The site on this thiamine-binding protein domain-containing protein from Bacteroidota poses a mixed chemical problem. A helix and a neighbouring strand offer charges of both signs, an aromatic ring and exposed backbone, and a binder must repay the water it strips from them.

Target sequence: MEKQVTAEMSFFPVQTGDYKSEINKAIEIIRGFNLEYKIGLLSTTVRGDQTLIFKMVYKVFSSMDEQCKFVLSVKYSNLPL

Starting nanobody: EVQLAESGGGLVEPGGSLRLSCAASGRTSKIEEMGWGRQAPGKQRELVATIKKNGRKKYVDSVKGRFTISRDNAKNTVYLQMNSLKPEDTAVYYCNAEVEGRDGYYKESWGQGTQVTVSS

Computed backbone of the complex, before any changes:
């Protein structure tokens, strides 16, 4: 059984007037993984296999680095959330 | 537990048309959105068209005006009508569903794919 991790992610585009478009791009990357996700008002929570969680976070950062300037904040937990 | 079954792929000449079908089974009442993605050789899979429960459709720019997504709610089936096909549309096309789970979490479900080849 793989190790389960929950990540709470906040993606804040900066220096752009089209911030909703950039947020949607980040969310579409998250949706592309085999993970459970919950899109909230202030953050997106993702849970699943530890290896996939860290791959997903890397992919969000590396892909969006080509799109805009941003702050990405992530909290990781090994609790069953 | 949603299962997705695609059909309708094939070989077609440039300018031709194909219609893809995707039947959903299992816990279909939990499906929030269905759609189609495609993956060309050496490229990442991209969503090309989606349709929500309320009928709202979205398309990527490269297929707007050529592809039409539709849904038969009674059959839990989505269709992708692909017109004016180009060689760059060649890809494996996958049916996709966004499925609601417990505690307000969602997960994507994907079919096994159907090959679409556009070649002279």
């Amino acid at each position: 059984m793989e190790k389960q991790v929950t990540a709470e992610m906040s993606f804040f585009p900066v220096q752009t007037g089209d911030y909703k478009s950039e947020i949607n791009k980040a969310i579409e990357i998250i949706r592309g993984f085999n993970l459970e996700y919950k899109i909230g008002l202030l953050s997106t929570t993702v849970r699943g296999d530890q290896t996939l969680i860290f791959k997903m976070v890397y992919k969000v950062f590396s892909s969006m680095d080509e799109q805009c300037k941003f702050v990405l904040s992530v909290k990781y937990s090994n609790l069953p959330l | 537990e949603v299962q997705l079954a695609e059909s309708g792929g094939g070989l077609v000449e440039p300018g031709g048309s194909l219609r893809l079908s995707c039947a959903a089974s299992g816990r279909t009442s939990k499906i929030e959105e269905m759609g189609w993605g495609r993956q060309a050789p050496g490229k990442q899979r991209e969503l090309v068209a989606t349709i929500k429960k309320n009928g709202r459709k979205k398309y990527v720019d490269s297929v707007k005006g050529r592809f039409t997504i539709s849904r038969d709610n009674a059959k839990n089936t989505v269709y992708l009508q692909m017109n004016s096909l180009k060689p760059e549309d060649t890809a494996v096309y996958y049916c996709n569903a966004e499925v609601e789970g417990r505690d307000g979490y969602y997960k994507e479900s994907w079919g096994q794919g159907t090959q679409v080849t556009v070649s002279s």

No experiment backs these structures or binding outcomes; all are computed predictions. Numbering is sequential along each chain, not by antibody convention. Mutated residues belong to the binder and lie in its CDR3 loop unless noted. The parent is the best design so far.

## Tyr105→Arg, Tyr106→Phe

Tyr105 lies against target Glu36, Tyr37, Lys38, Thr45 and Arg47 and hydrogen-bonds to the target's Leu81 backbone. Tyr106 rests on target Tyr37 and pairs with its backbone. The mutant is predicted to bind far worse, with no reliable placement. Arginine may be repelled by target Lys38 and Arg47, though Tyr106 also loses its hydroxyl.

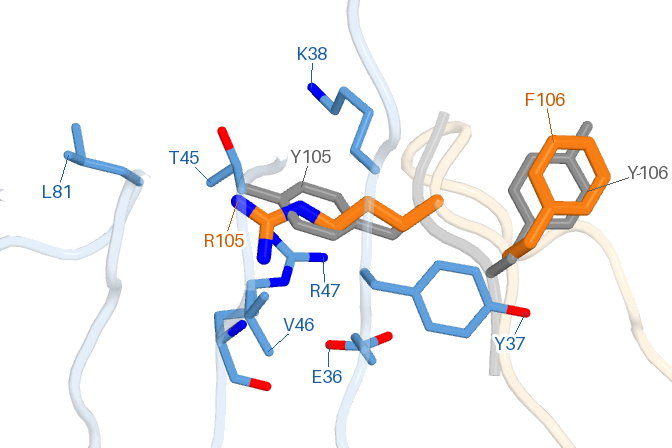
Tyr105→Arg and Tyr106→Phe overlaid on the parent's pose near target Tyr37 and Arg47, with old side chains gray, new ones orange and target residues blue. Each close-up shows one of several predicted models, with close polar atoms joined by dashes; some don't hold up in repeat predictions, and the text doesn't count them.

## Asn54→Ser, Glu108→Asp

Asn54, in CDR2, makes no lasting contact. Glu108 packs against target Arg31 and Tyr37, salt-bridging the first and hydrogen-bonding the second. My read: probably a gain in predicted affinity. Asp108 keeps those interactions and Ser54 stays clear, so the contacts offer no explanation, although a shorter acid may cost less to immobilize. This becomes the parent.

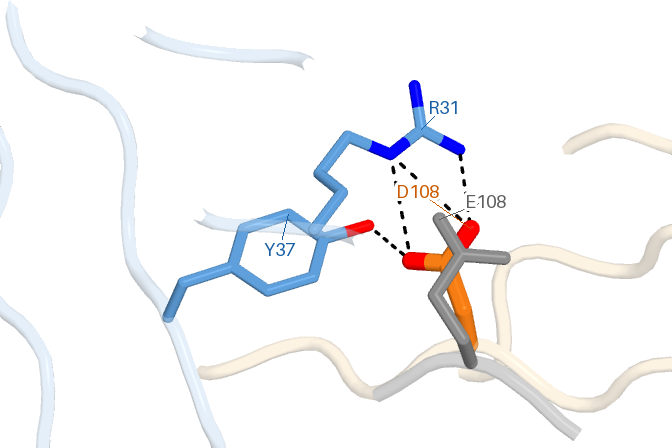
Glu108→Asp beside target Arg31 and Tyr37.

## Asn96→Asp, Tyr105→Trp

Asn96 only grazes target Arg31, while Tyr105 covers the target's strands. Set against the parent, modelled binding is about the same. Asp96 salt-bridges Arg31, Trp105 reaches target Val46, and binder Leu47 meets target Glu28. However, the hydrogen bond to target Leu81 disappears, as does binder Asp103's salt bridge to target Arg47. Gains and losses may cancel; the parent stays.

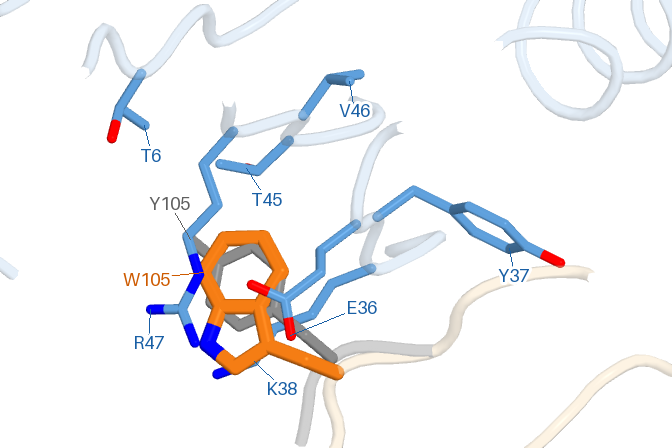
Tyr105→Trp among target Lys38, Val46 and Arg47.

## Glu98→Tyr, Arg102→Gln

Glu98 salt-bridges target Arg31 and hydrogen-bonds to target Tyr37; Arg102 brushes target Arg47. This mutant is expected to bind worse. Gln102 remains peripheral, while Tyr98 replaces both polar bonds with packing on Tyr37, and binder Tyr106 loses its own packing there. The new ring may crowd its neighbour.

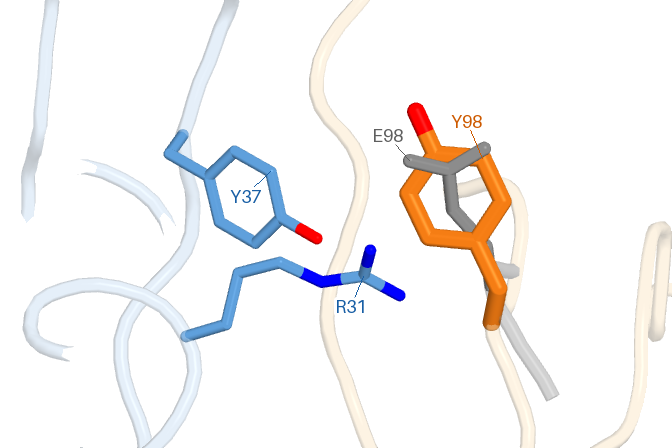
Glu98→Tyr beside target Arg31 and Tyr37.

## Tyr105→Lys, Tyr106→Phe

These tyrosines supply the strand packing and the backbone pairing with target Tyr37. My read: probably a large loss in predicted affinity. No dependable pose emerges. A flexible cation seems a poor substitute for a ring near target Lys38 and Arg47, but Phe106 again clouds the attribution.

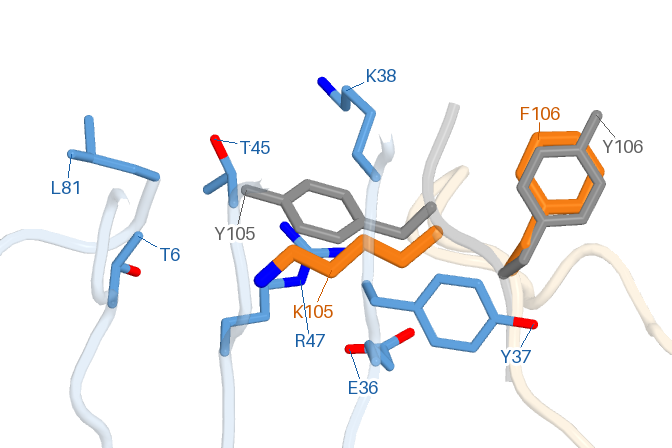
Tyr105→Lys and Tyr106→Phe overlaid on the parent's pose near target Lys38 and Arg47.

## Lys107→Tyr, Asp108→Gly

Lys107 hydrogen-bonds to target Asn34 and packs against it and target Glu36. Asp108 engages target Arg31 and Tyr37. Computed binding is far inferior to the parent's. Both replacements merely skim the surface, suggesting that this end of the loop loses its polar anchors.

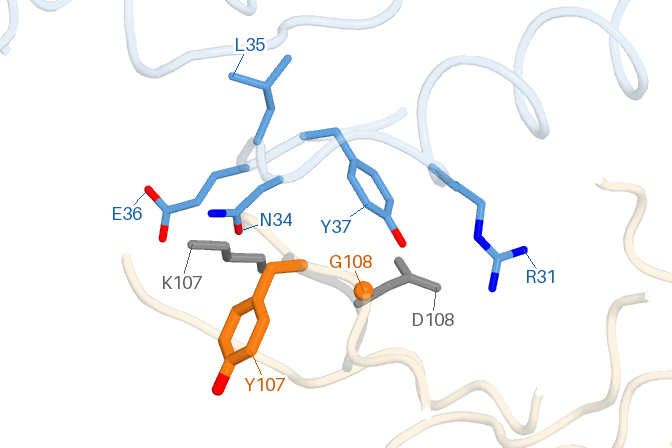
Lys107→Tyr and Asp108→Gly near target Arg31, Asn34 and Tyr37.

## Asp103→Leu, Asp108→Tyr

Asp103 salt-bridges target Arg47 and makes a backbone hydrogen bond to target Lys38; Asp108 salt-bridges target Arg31. The mutant is predicted to bind worse. Leu103 keeps the backbone bond and Tyr108 still packs, but both salt bridges go, along with the hydrogen bond from 108 to target Tyr37. Packing apparently cannot compensate.

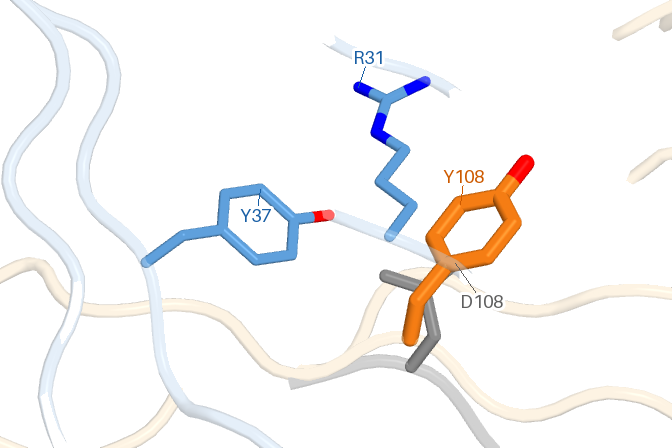
Asp108→Tyr beside target Arg31 and Tyr37.

## Gly104→Pro, Tyr106→Phe

Gly104 lightly touches target Tyr37 and Lys38, near Tyr106's backbone pairing. I read this as a probable large drop in modelled affinity. The binder finds no settled position. Proline may forbid a bend that glycine allows, or the missing Tyr106 hydroxyl may matter.

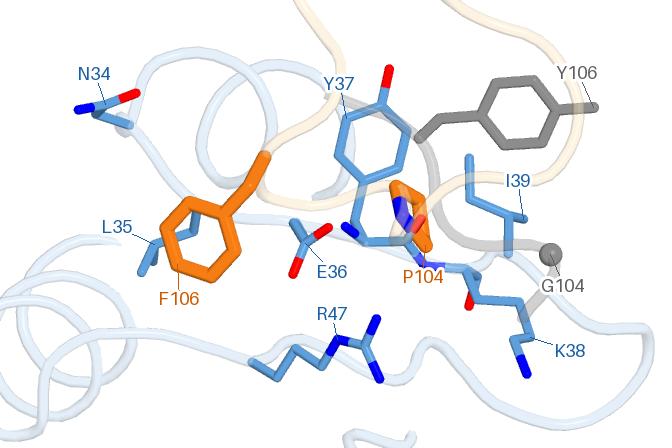
Gly104→Pro and Tyr106→Phe overlaid on the parent's pose along target Glu36, Tyr37 and Lys38.

## Tyr105→His, Tyr106→Ala

Both tyrosine rings lie against target Tyr37, with Tyr105 extending to target Arg47. Against the parent, predicted binding is far weaker. The pose is again unreliable, plausibly because a smaller ring and a methyl group bury too little surface.

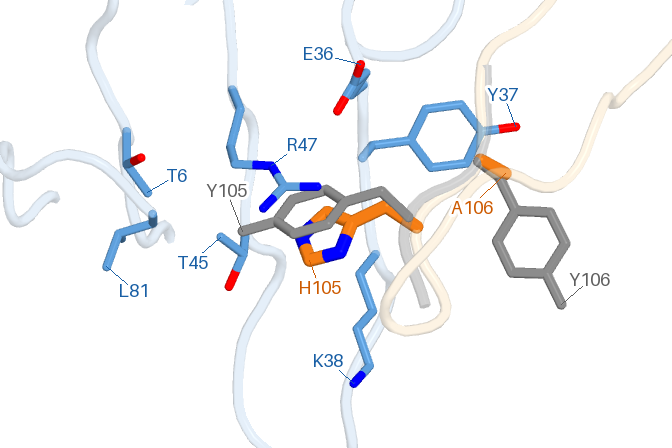
Tyr105→His and Tyr106→Ala near target Tyr37, Lys38 and Arg47.

## Tyr105→Trp, Lys107→Ser

Tyr105 spans the strands while Lys107 holds target Asn34. This mutant is expected to bind worse. Trp105 packs broadly, again at the expense of the bonds to target Leu81 and Arg47, and Ser107 no longer reaches Asn34. Since Trp105 was tolerated earlier, I suspect the serine, though Asp96 is also absent here.

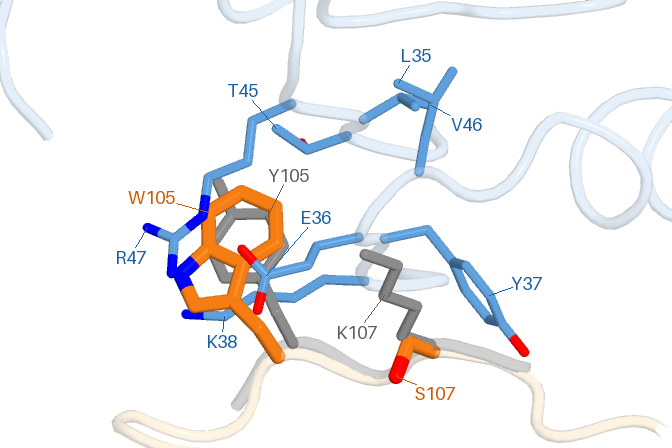
Tyr105→Trp and Lys107→Ser near target Leu35, Glu36 and Arg47.

## Glu98→Val, Tyr105→Gly

Glu98 bonds to target Arg31 and Tyr37, and Tyr105 provides broad packing. My read: probably a loss in computed affinity. Both new residues make only glancing contact, and binder Lys107 releases target Asn34. Binder Arg102 now salt-bridges target Glu36 but approaches the like-charged target Arg47, while binder Trp110 bonds to target Arg31's backbone. These additions apparently fall short. A pose survives without the ring at 105, hinting that changing Tyr106 contributed to the earlier collapses.

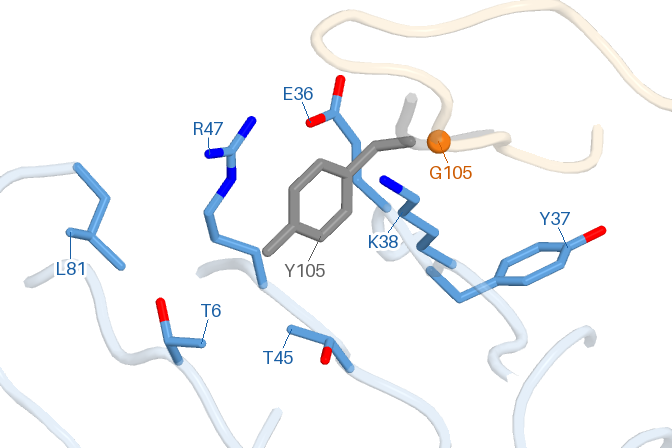
Tyr105→Gly near target Tyr37, Lys38 and Arg47.

## Glu98→Gln, Asp108→Glu

Both original acids bond to target Arg31 and Tyr37. Modelled binding proves inferior to the parent's. Gln98 keeps the hydrogen bond but loses the salt bridge, while Glu108 retains its contacts. Either the lost charge or the return to the longer acid could be responsible.

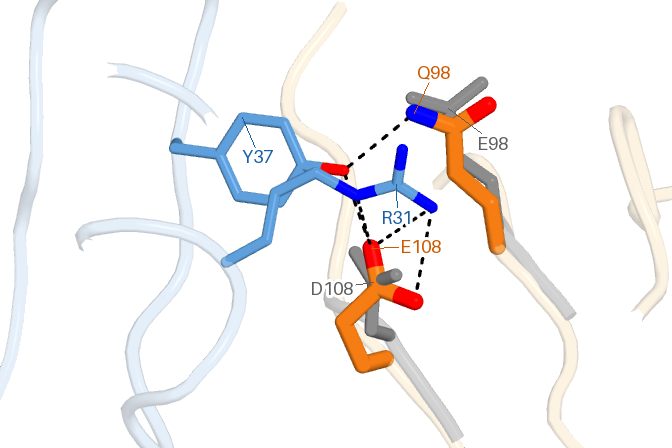
Glu98→Gln and Asp108→Glu beside target Arg31 and Tyr37.

## Glu98→Leu, Asp108→Tyr

The same acids flank target Arg31 and Tyr37. The mutant is predicted to bind far worse. Leu98 makes little contact and the pose shifts, with Tyr108 bonding to Arg31's backbone and displacing binder Lys107 at target Asn34. Binder Lys52 and Lys107 end up near target Arg31 and Arg47, respectively. Removing both acids probably unmoors the loop.

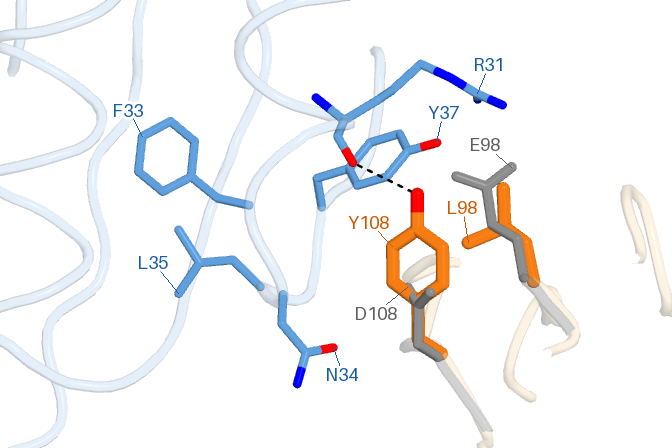
Glu98→Leu and Asp108→Tyr near target Arg31, Asn34 and Tyr37, with the old binder overlaid on the new pose.

## Asp103→Glu, Gly104→Phe

Asp103 links to target Lys38 and Arg47, and Gly104 sits lightly against the strand. I expect a loss in affinity here. Glu103 preserves both links and Phe104 only brushes Lys38, so the contacts explain little. As with proline, the loop may miss glycine's backbone freedom.

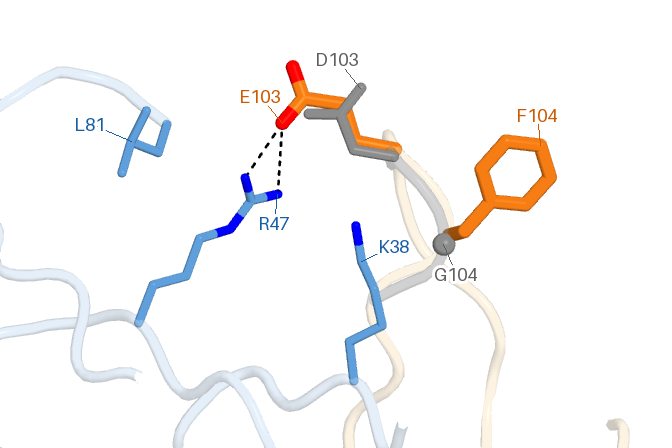
Asp103→Glu and Gly104→Phe near target Lys38 and Arg47.

## Gly101→Leu, Tyr105→Trp

Gly101 has no stable partner; Tyr105 covers the strands and bonds to target Leu81. Set against the parent, computed binding is superior. Leu101 packs against target Glu36, and Trp105 keeps the strand coverage. Binder Leu47 meets target Glu28, and binder Asn96 and Trp110 hydrogen-bond to target Arg31. These gains seem to outweigh losing the Leu81 bond and binder Asp103's salt bridge. Trp105 brought no gain in its earlier pairings, which points to Leu101 or the combination. Both carry forward.

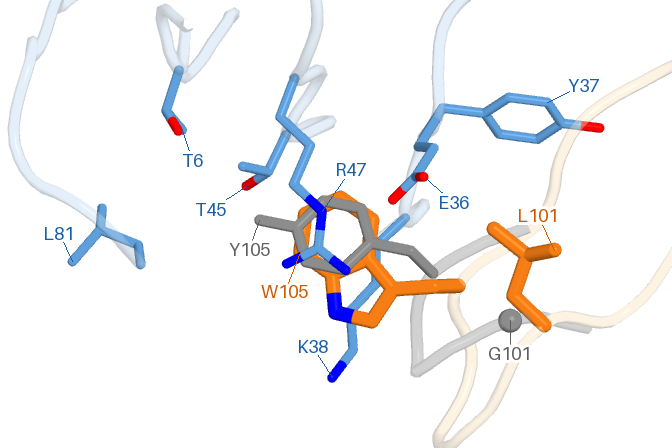
Gly101→Leu and Tyr105→Trp near target Glu36, Lys38 and Arg47.

## Glu98→Trp, Lys107→Asn

Glu98 bonds to target Arg31 and Tyr37; Lys107 now contacts target Asn34 and Leu35. This mutant is predicted to bind far worse. Trp98 keeps only the Tyr37 hydrogen bond, Asn107 loses hold of Asn34, and binder Asn96 releases Arg31. Bulk at 98 and shorter reach at 107 may both hurt.

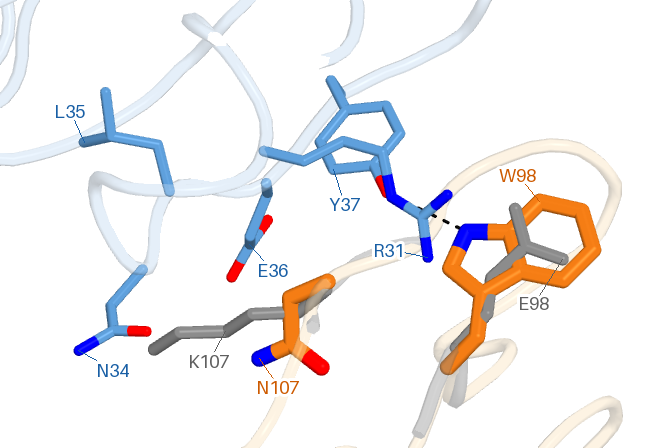
Glu98→Trp and Lys107→Asn near target Arg31, Asn34 and Tyr37.

## Glu98→Gln, Asp103→Gly

Glu98 still salt-bridges target Arg31, whereas Asp103 retains only its backbone bond to target Lys38. My read: probably a gain in predicted affinity. Gln98 packs against Arg31 and hydrogen-bonds to target Tyr37, Gly103 keeps the backbone bond, and binder Lys107 moves from target Leu35 to Glu36. Shedding an unpaired acid may lower the cost of displacing water. Unlike the earlier Gln98 mutant, this one has Asp108 and a remodelled loop, so neither mutation earns sole credit. Both are kept.

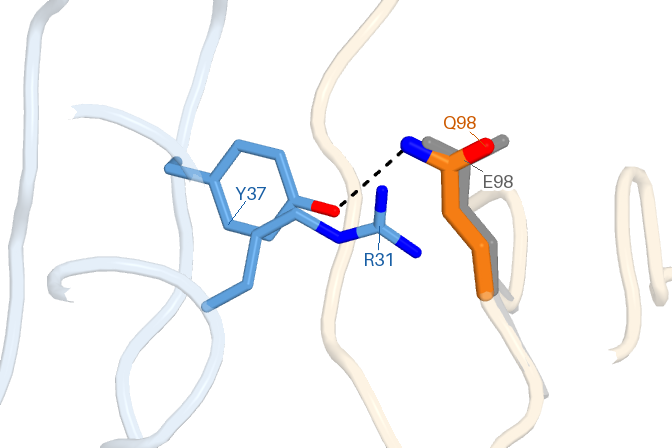
Glu98→Gln beside target Arg31 and Tyr37.

## What the target asks for

The best design carries Ser54, Gln98, Leu101, Gly103, Trp105 and Asp108, and is predicted to bind far better than the start, with a confidently modelled interface.

Final sequence: EVQLAESGGGLVEPGGSLRLSCAASGRTSKIEEMGWGRQAPGKQRELVATIKKSGRKKYVDSVKGRFTISRDNAKNTVYLQMNSLKPEDTAVYYCNAQVELRGGWYKDSWGQGTQVTVSS

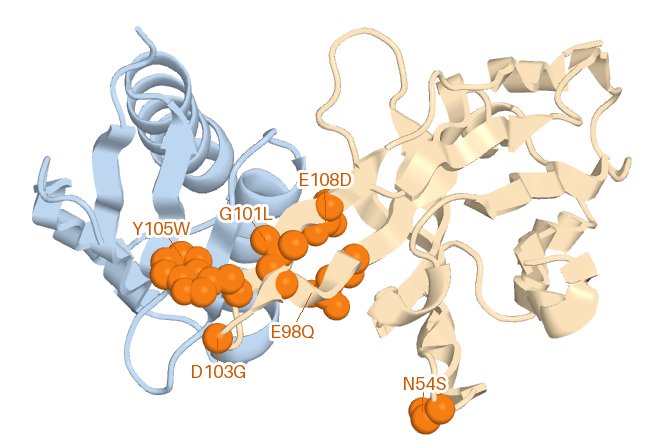
The final complex, with the target pale blue, the binder pale orange and side chains differing from the start as orange spheres.

The predictions favor a CDR3 laid along the target's Glu36–Lys38 strand, with a large aromatic at 105, Tyr106 paired with the target's Tyr37 backbone, and leucine at 101 against target Glu36. Position 103 can work through its backbone alone. Lys107 supplies the reach to target Asn34.

Around target Arg31 and Tyr37, they favor aspartate at 108 and glutamine or glutamate at 98, supported by binder Glu33 and Asn96. Framework residues Gln44, Leu47 and Trp110 extend the contact to target Ser63, Glu28 and Gly32, respectively.

The predictions argue against hydrophobic or aromatic residues at 98, losing the acid at 108, small or cationic residues at 105, and replacing Gly104, Tyr106 or Lys107. Every mutant carries paired changes, so these preferences for individual positions remain inferences.